The target is a GWxTD domain-containing protein from Eisenbacteria bacterium, possibly a single domain of the full protein. The binding site lies in loops and combines exposed aromatic rings and prolines with charged side chains.

Target sequence: MNVPPGPGSKDRKNSTIRRDKSFDVDQSRATMGFASAQSLDVLRYIATQQESDEMGRLKGEEERKAFWDSFWRKRDPTPETPENEARDEFYQRVQYANQHFSTGSPGWKTDMGRIYVSYGPPDEVVRNPFNFDRPPEEIWYYYRERKTFVFVDRDGFGRYELVSTPSSP

Starting binder, a helical minibinder of 66 residues: MRRGRRPTEEERRKIVNFLEFYRRMARRFVELVRNGELSPEEIAAKADNMRNYLEEFIEFLEEISR

Here is the predicted structure of the unmutated complex.
């Protein structure tokens, strides 16, 4: 066990990227948009409490689509343009999590997926392989947010679980 | 011949930590195999992963035996 991997595995990254031709068509944009509405649950990672409560009361696809549209419109950093960079980055994070953190369940549902989708790529990653004092661990630092997340692979098969979230002083 | 020195308390703690880690690995492996969703190739890969950890443990034991 000489070199730990980056955030998630890089072994299959290139083949996955080269095969995703549907990303470039309008269907890819629709898939990135409302087609993900069945998984509105992932929006809870960045939703306000009020938005989370509203999600629980939605009835039918029309209300979910309206909620989805409003949710992202409120977060558009460049309202003058048709692109929504915050939305696009969010779903890129979900895709990254699914590609790199999946261990049986979808990667965005894992502890690492939750933190990555919520906060984005960490500023610094420290990987500590098994060292006979503790299981393998991976530490993510977010300097602006003043957050540190420690993930541990208790059984050695790459299922990293969050074990502490030390707060700033 | 005679046994080498006895391990220190710190060395014993590290040995126990590895054995407990390896036990968790084995228990998880049993669960995954019983689940029935792993191919023979995936089972072999997980066994190889366990072998790599065991080799590191053996290297550690060799180091403290020096």
């Amino acid at each position: 066990m000489n070199v730990p991997p980056g955030p998630g595995s890089k072994d299959r990254k290139n083949s996955t990227i080269r095969r995703d031709k549907s990303f470039d068509v309008d269907q890819s944009r629709a898939t990135m948009g409302f087609a993900s509405a069945q998984s509105l649950d992932v929006l809870r990672y960045i939703a306000t409490q009020q938005e989370s409560d509203e999600m629980g009361r939605l009835k039918g696809e029309e209300e979910r689509k309206a909620f989805w549209d409003s949710f992202w419109r409120k977060r558009d950093p460049t309202p003058e343009t048709p692109e929504n960079e915050a939305r696009d980055e969010f779903y890129q994070r979900v895709q990254y999590a699914n590609q790199h953190f999946s261990t049986g369940s979808p990667g965005w549902k894992t502890d690492m997926g939750r933190i990555y989708v919520s906060y984005g790529p960490p500023d610094e990653v420290v990987r500590n392989p098994f060292n006979f004092d503790r299981p393998p661990e991976e530490i993510w630092y977010y300097y602006r947010e003043r957050k540190t997340f420690v993930f541990v692979d208790r059984d050695g098969f790459g299922r990293y679980e969050l074990v502490s979230t030390p707060s700033s002083p | 011949m005679r046994r080498g020195r006895r391990p220190t308390e710190e060395e014993r703690r590290k040995i126990v930590n590895f054995l407990e880690f390896y036990r968790r690995m084995a228990r998880r492996f049993v669960e995954l195999v019983r689940n029935g969703e792993l191919s023979p190739e995936e089972i072999a890969a997980k066994a190889d992963n366990m072998r790599n950890y065991l080799e590191e443990f053996i290297e550690f034991l060799e180091e403290i035996s020096r």

All structures and effects described here are unverified computational predictions. Each candidate is built from, and compared with, the incumbent, the best design so far. Mutations always refer to the binder, and residues numbered above 100 belong to the target, whose main loops at the site span P129–P136 and D153–Y160.

The first candidate is mutant F60V; predicted target binding is diminished. F60, on binder helix 2, rests against F132, and with valine the model finds no reliable binding mode. The smaller side chain probably cannot replace that aromatic contact.

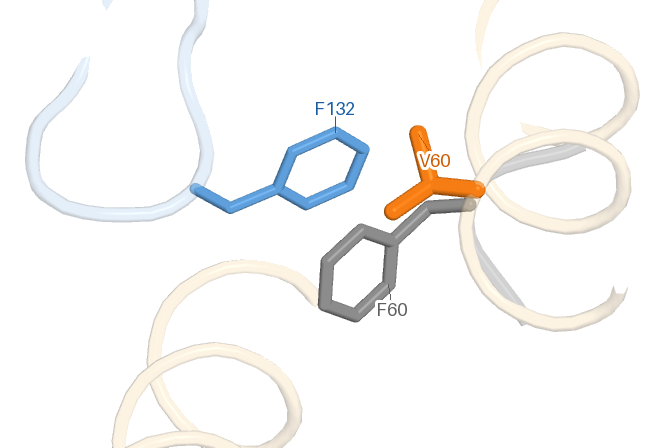
F60V overlaid on the incumbent's pose near target F132, with the old side chain gray, the new one orange and target residues blue. The close-ups each come from a single predicted structure, whose polar contacts are dashed; the text follows the consensus of the predictions, so the two can differ.

M25S in the binder is expected to raise affinity for the target. The helix 1 methionine lies against D155 and F157, whereas serine hydrogen-bonds to the D155 backbone. The pose shifts, bringing binder E10 and R13 onto F132 and K14 onto F130. A small polar residue seems to suit this loop edge, and the candidate becomes the incumbent.

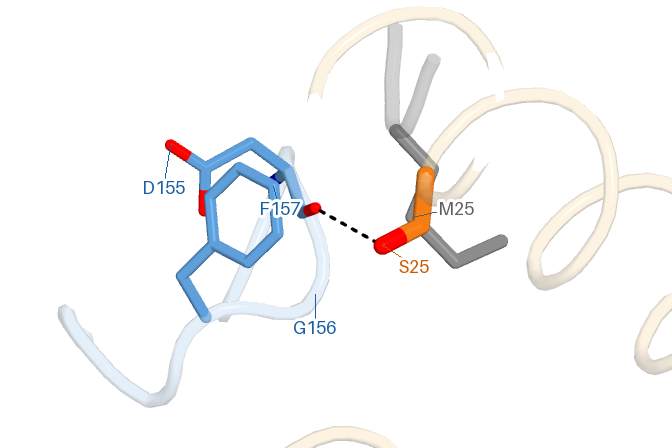
M25S beside target D155, G156 and F157.

The F57M variant is predicted to lose affinity. Both side chains reach F130 from helix 2, but flexible methionine may be a poorer partner for the ring. Binder N49 gains a hydrogen bond to D153, while N17 loses contact with D133.

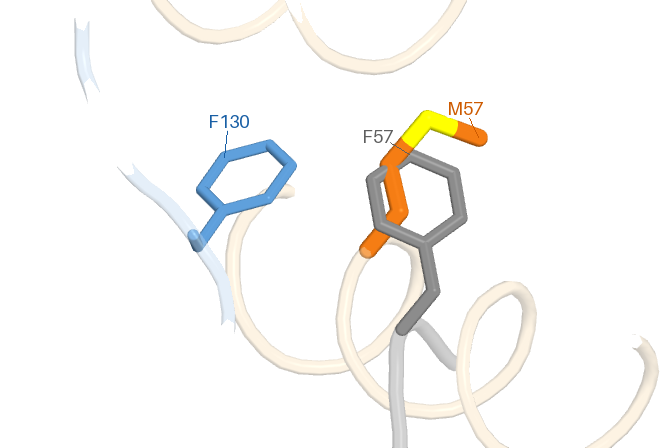
F57M beside target F130.

If K14E/E55K is made, the binder is predicted to bind much worse. K14 lies across F130 and F132, E55 has no stable target contact, and the double mutant cannot be placed with confidence. A carboxylate may fit poorly among those rings, although neither charge reversal is tested alone.

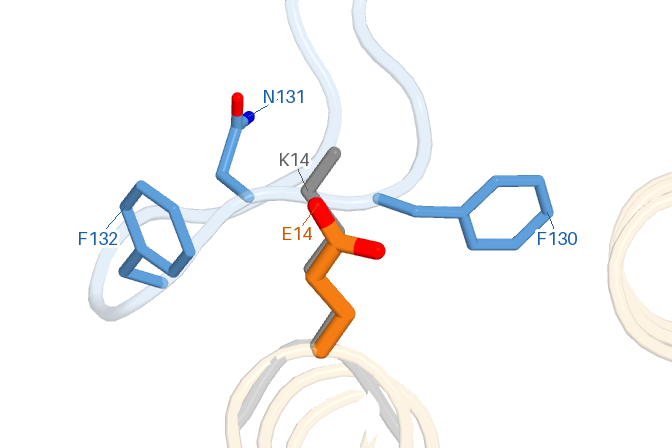
K14E overlaid on the incumbent's pose near target F130, N131 and F132.

Mutant E10Q/F21Y; computed target binding is greatly diminished. In the incumbent, E10 touches F132 and F21 nestles against P135, P136 and G156; the mutant has no dependable pose. An added hydroxyl could be hard to accommodate by the prolines, but E10Q may also contribute.

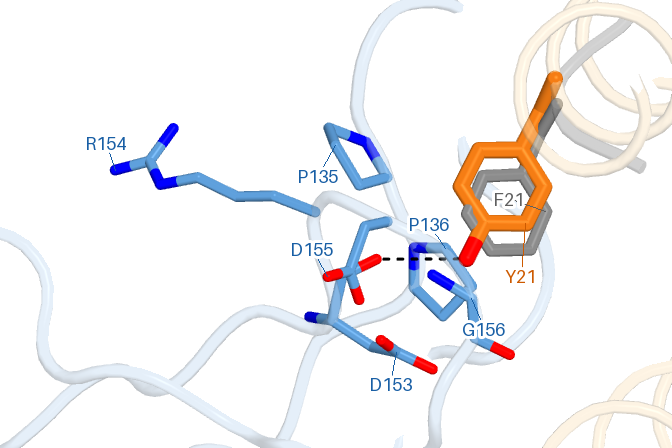
F21Y beside target P135, P136 and D153–G156.

N17W/F57M is expected to lower affinity. Tryptophan spreads over F132–P135 but gives up the asparagine's hydrogen bonds to the N131 and R134 backbone, while M57 stays on F130. Since F57M is unfavorable alone, the tryptophan cannot be blamed, though it does not rescue the design.

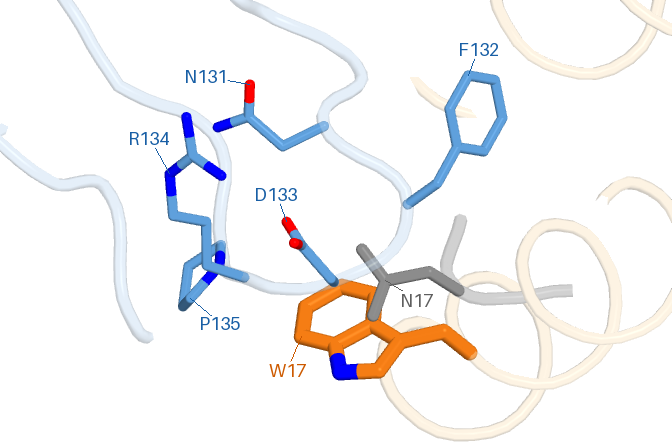
N17W beside target N131–P135.

The K14S variant is predicted to keep roughly the incumbent's affinity. Serine trades the lysine's contacts with F130 and F132 for a hydrogen bond to the F130 backbone. Gains and losses appear to balance, and the mutation is not adopted here.

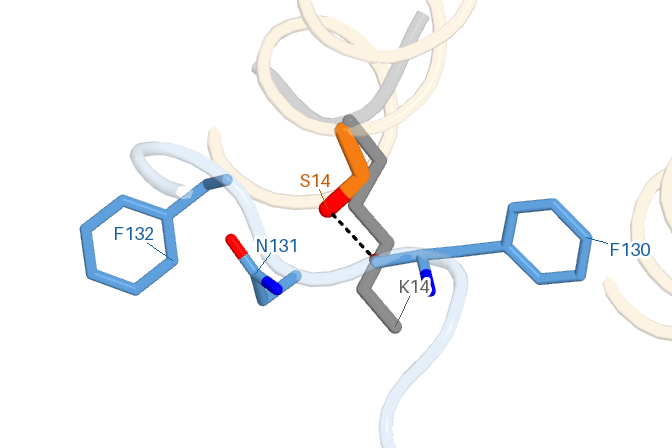
K14S beside target F130, N131 and F132.

If R13V/F21L/E56Y is made, modelled binding is far weaker. The mutations replace R13 on F132, the F21 ring on the prolines, and E56, which touches F130 and forms a salt bridge with R127. No credible pose remains, and the loss cannot be assigned to any one change.

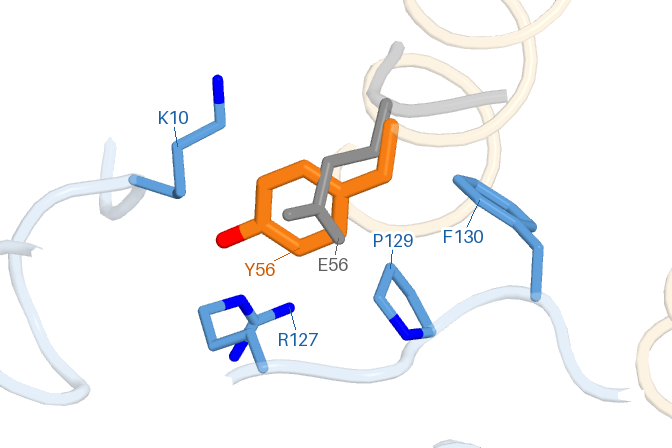
E56Y overlaid on the incumbent's pose near target K10, R127, P129 and F130.

Mutant E59D; predicted target binding is essentially preserved. Neither acid engages the target persistently from this helix 2 position, which probably explains why shortening it matters little. The incumbent stays.

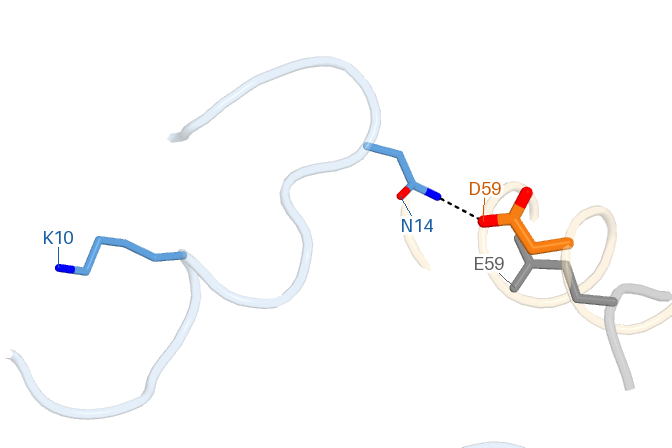
E59D with target K10 and N14.

E56Q is expected to reduce affinity. The neutral amide loses the R127 salt bridge and the F130 contact and lies against P129 instead, while binder E10 and R13 leave F132. The negative charge appears useful in this pose.

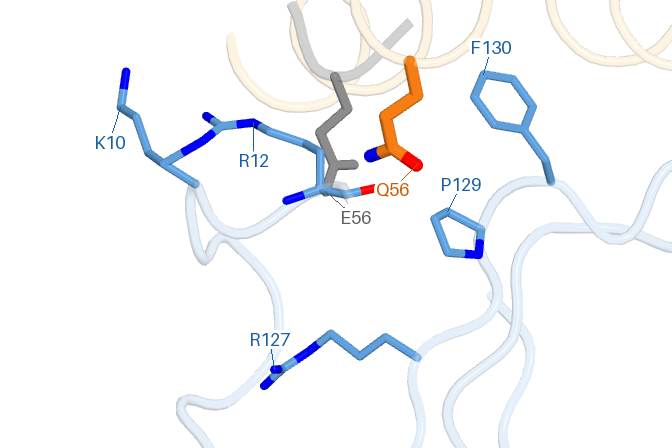
E56Q with target K10, R12, R127, P129 and F130.

The M50H variant should, by prediction, retain about the same affinity. Histidine keeps the methionine's contact with F157 and adds a hydrogen bond to the G156 backbone. The cost of partly burying a polar ring may offset that bond, and M50 is retained.

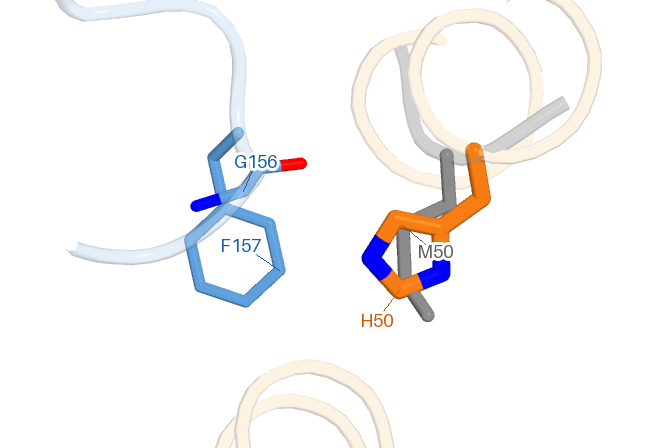
M50H beside target G156 and F157.

If N17F/F29L is made, the binder is predicted to bind better. F17 exchanges the asparagine's backbone hydrogen bonds for contact with F130 and F132–R134, and L29 keeps the contact with F157. Binder F18 also reaches F132, and F21 reaches F130. A larger aromatic cluster is a plausible cause, though the mutations are not separated. Both pass into the new incumbent.

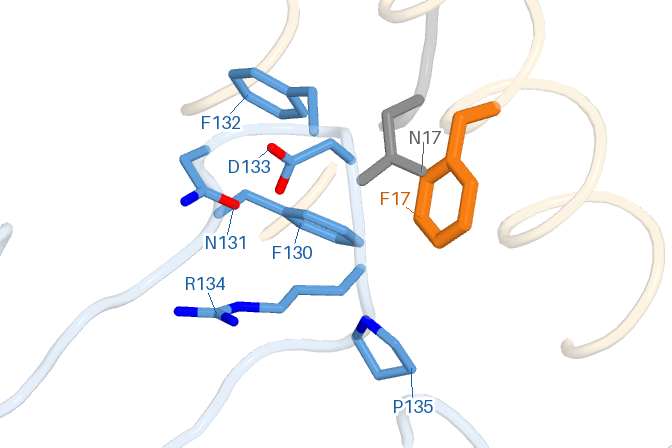
N17F beside target F130–P135.

Mutant F17L/F18Y/F57P; modelled target binding is sharply diminished. L17 retains only D133, Y18 merely grazes N131 and F132 where F18 lay against F130 and F132, and residue 57 moves from F132 to F130. The aromatic cluster is probably disrupted, and proline may also distort helix 2.

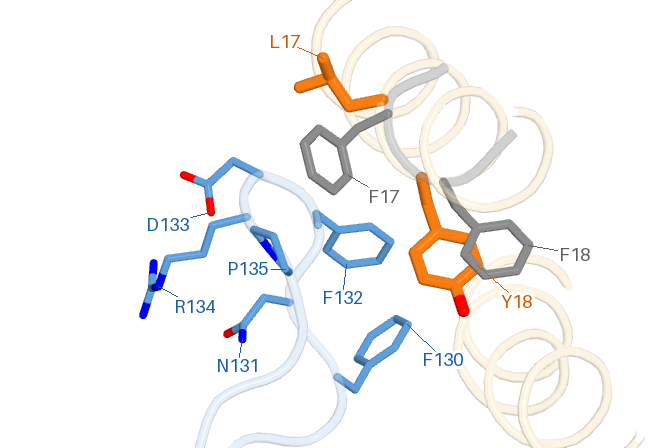
F17L and F18Y beside target F130–P135.

K14S, made in the present incumbent, is expected to lower affinity. Serine touches F132 as lysine does, but this time forms no backbone hydrogen bond, and binder F17 and F21 lose F130. The effect of this mutation seems to depend on its background.

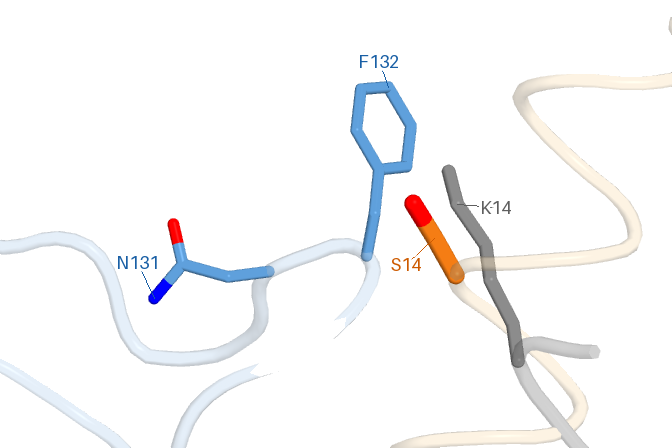
K14S beside target N131 and F132.

The K14S/I43V/R51L variant is predicted to gain affinity. S14 now hydrogen-bonds to the backbone of F130 and F132, and binder E10 and R13 return to F132. Positions 43 and 51 have no lasting target contact before or after. Because K14S alone is unfavorable in this background, one or both helix 2 mutations must make the difference, perhaps by adjusting how the helices sit together. All three are carried forward.

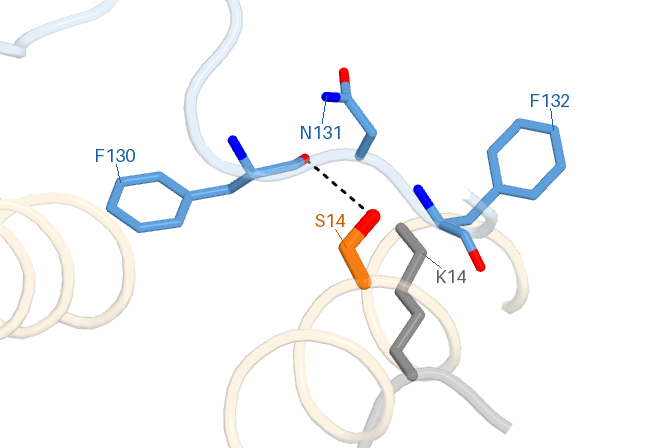
K14S beside target F130, N131 and F132.

If S14K/S25M is made, computed binding is much poorer. K14 touches F132 and hydrogen-bonds to N131, and M25 lies against G156, but the serines' bonds to the F130, F132 and D155 backbone are gone. Short hydroxyl side chains probably let helix 1 sit closer to both loops.

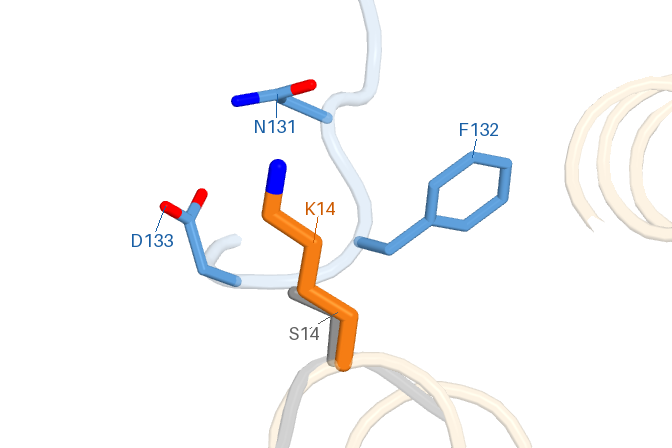
S14K near target N131, F132 and D133, with the previous binder overlaid on the new pose.

Mutant F17L/F18W; predicted target binding is strongly diminished. F17 covers F132–P135, whereas leucine only brushes F132. W18 stays on F130, but binder S14 loses its bond to that residue's backbone. Reduced coverage at position 17 is a likely cause, although extra bulk at 18 may contribute.

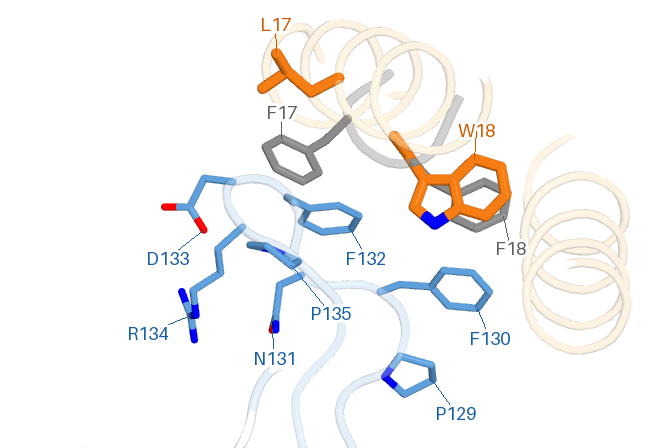
F17L and F18W beside target P129–P135.

F18L/E56V is expected to lower affinity greatly. L18 still touches F130, and V56, like the glutamate, touches target R12 and F130. However, S14 again loses its bond to F130, and binder E10 and R13 leave F132. Losing a ring, or an acid near the target's basic residues, could be responsible, but the direct contacts do not explain the size of the drop.

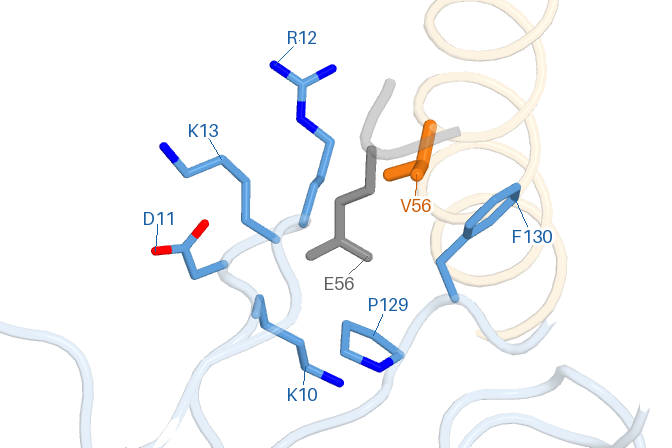
E56V with target K10–K13, P129 and F130.

The best design overall carries K14S/N17F/M25S/F29L/I43V/R51L. It has a confidently modelled interface and is predicted to bind far better than the starting binder.

Final sequence: MRRGRRPTEEERRSIVFFLEFYRRSARRLVELVRNGELSPEEVAAKADNMLNYLEEFIEFLEEISR

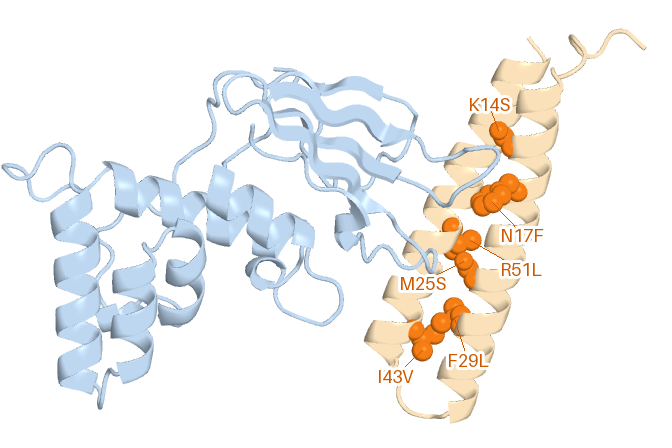
The final complex, with the target pale blue, the binder pale orange and side chains that differ from the start shown as orange spheres.

The predictions favor a binder that covers the target's exposed rings and prolines with hydrophobic side chains and meets its loop backbone with small polar ones. On helix 1, this means phenylalanine at 17 over F132–P135, at 18 on F130, and at 21 against P135, P136 and R154–G156. Serine suits position 25, by D155, and also position 14, by F130 and F132, when accompanied by V43/L51. On helix 2, F57 and F60 rest on F130, an acid is preferred at 56, and N49 and Y53 hydrogen-bond to D153. Target F157 is surrounded by binder R28, L29, L32, K46, N49 and M50, with histidine tolerated at 50.

The predictions argue against shrinking F60, replacing F57 with methionine, neutralizing E56 or restoring the long side chains at 14 and 25 together. They also disfavor leucine at 17 and replacement of F18 or F21, although that evidence comes only from combined mutations.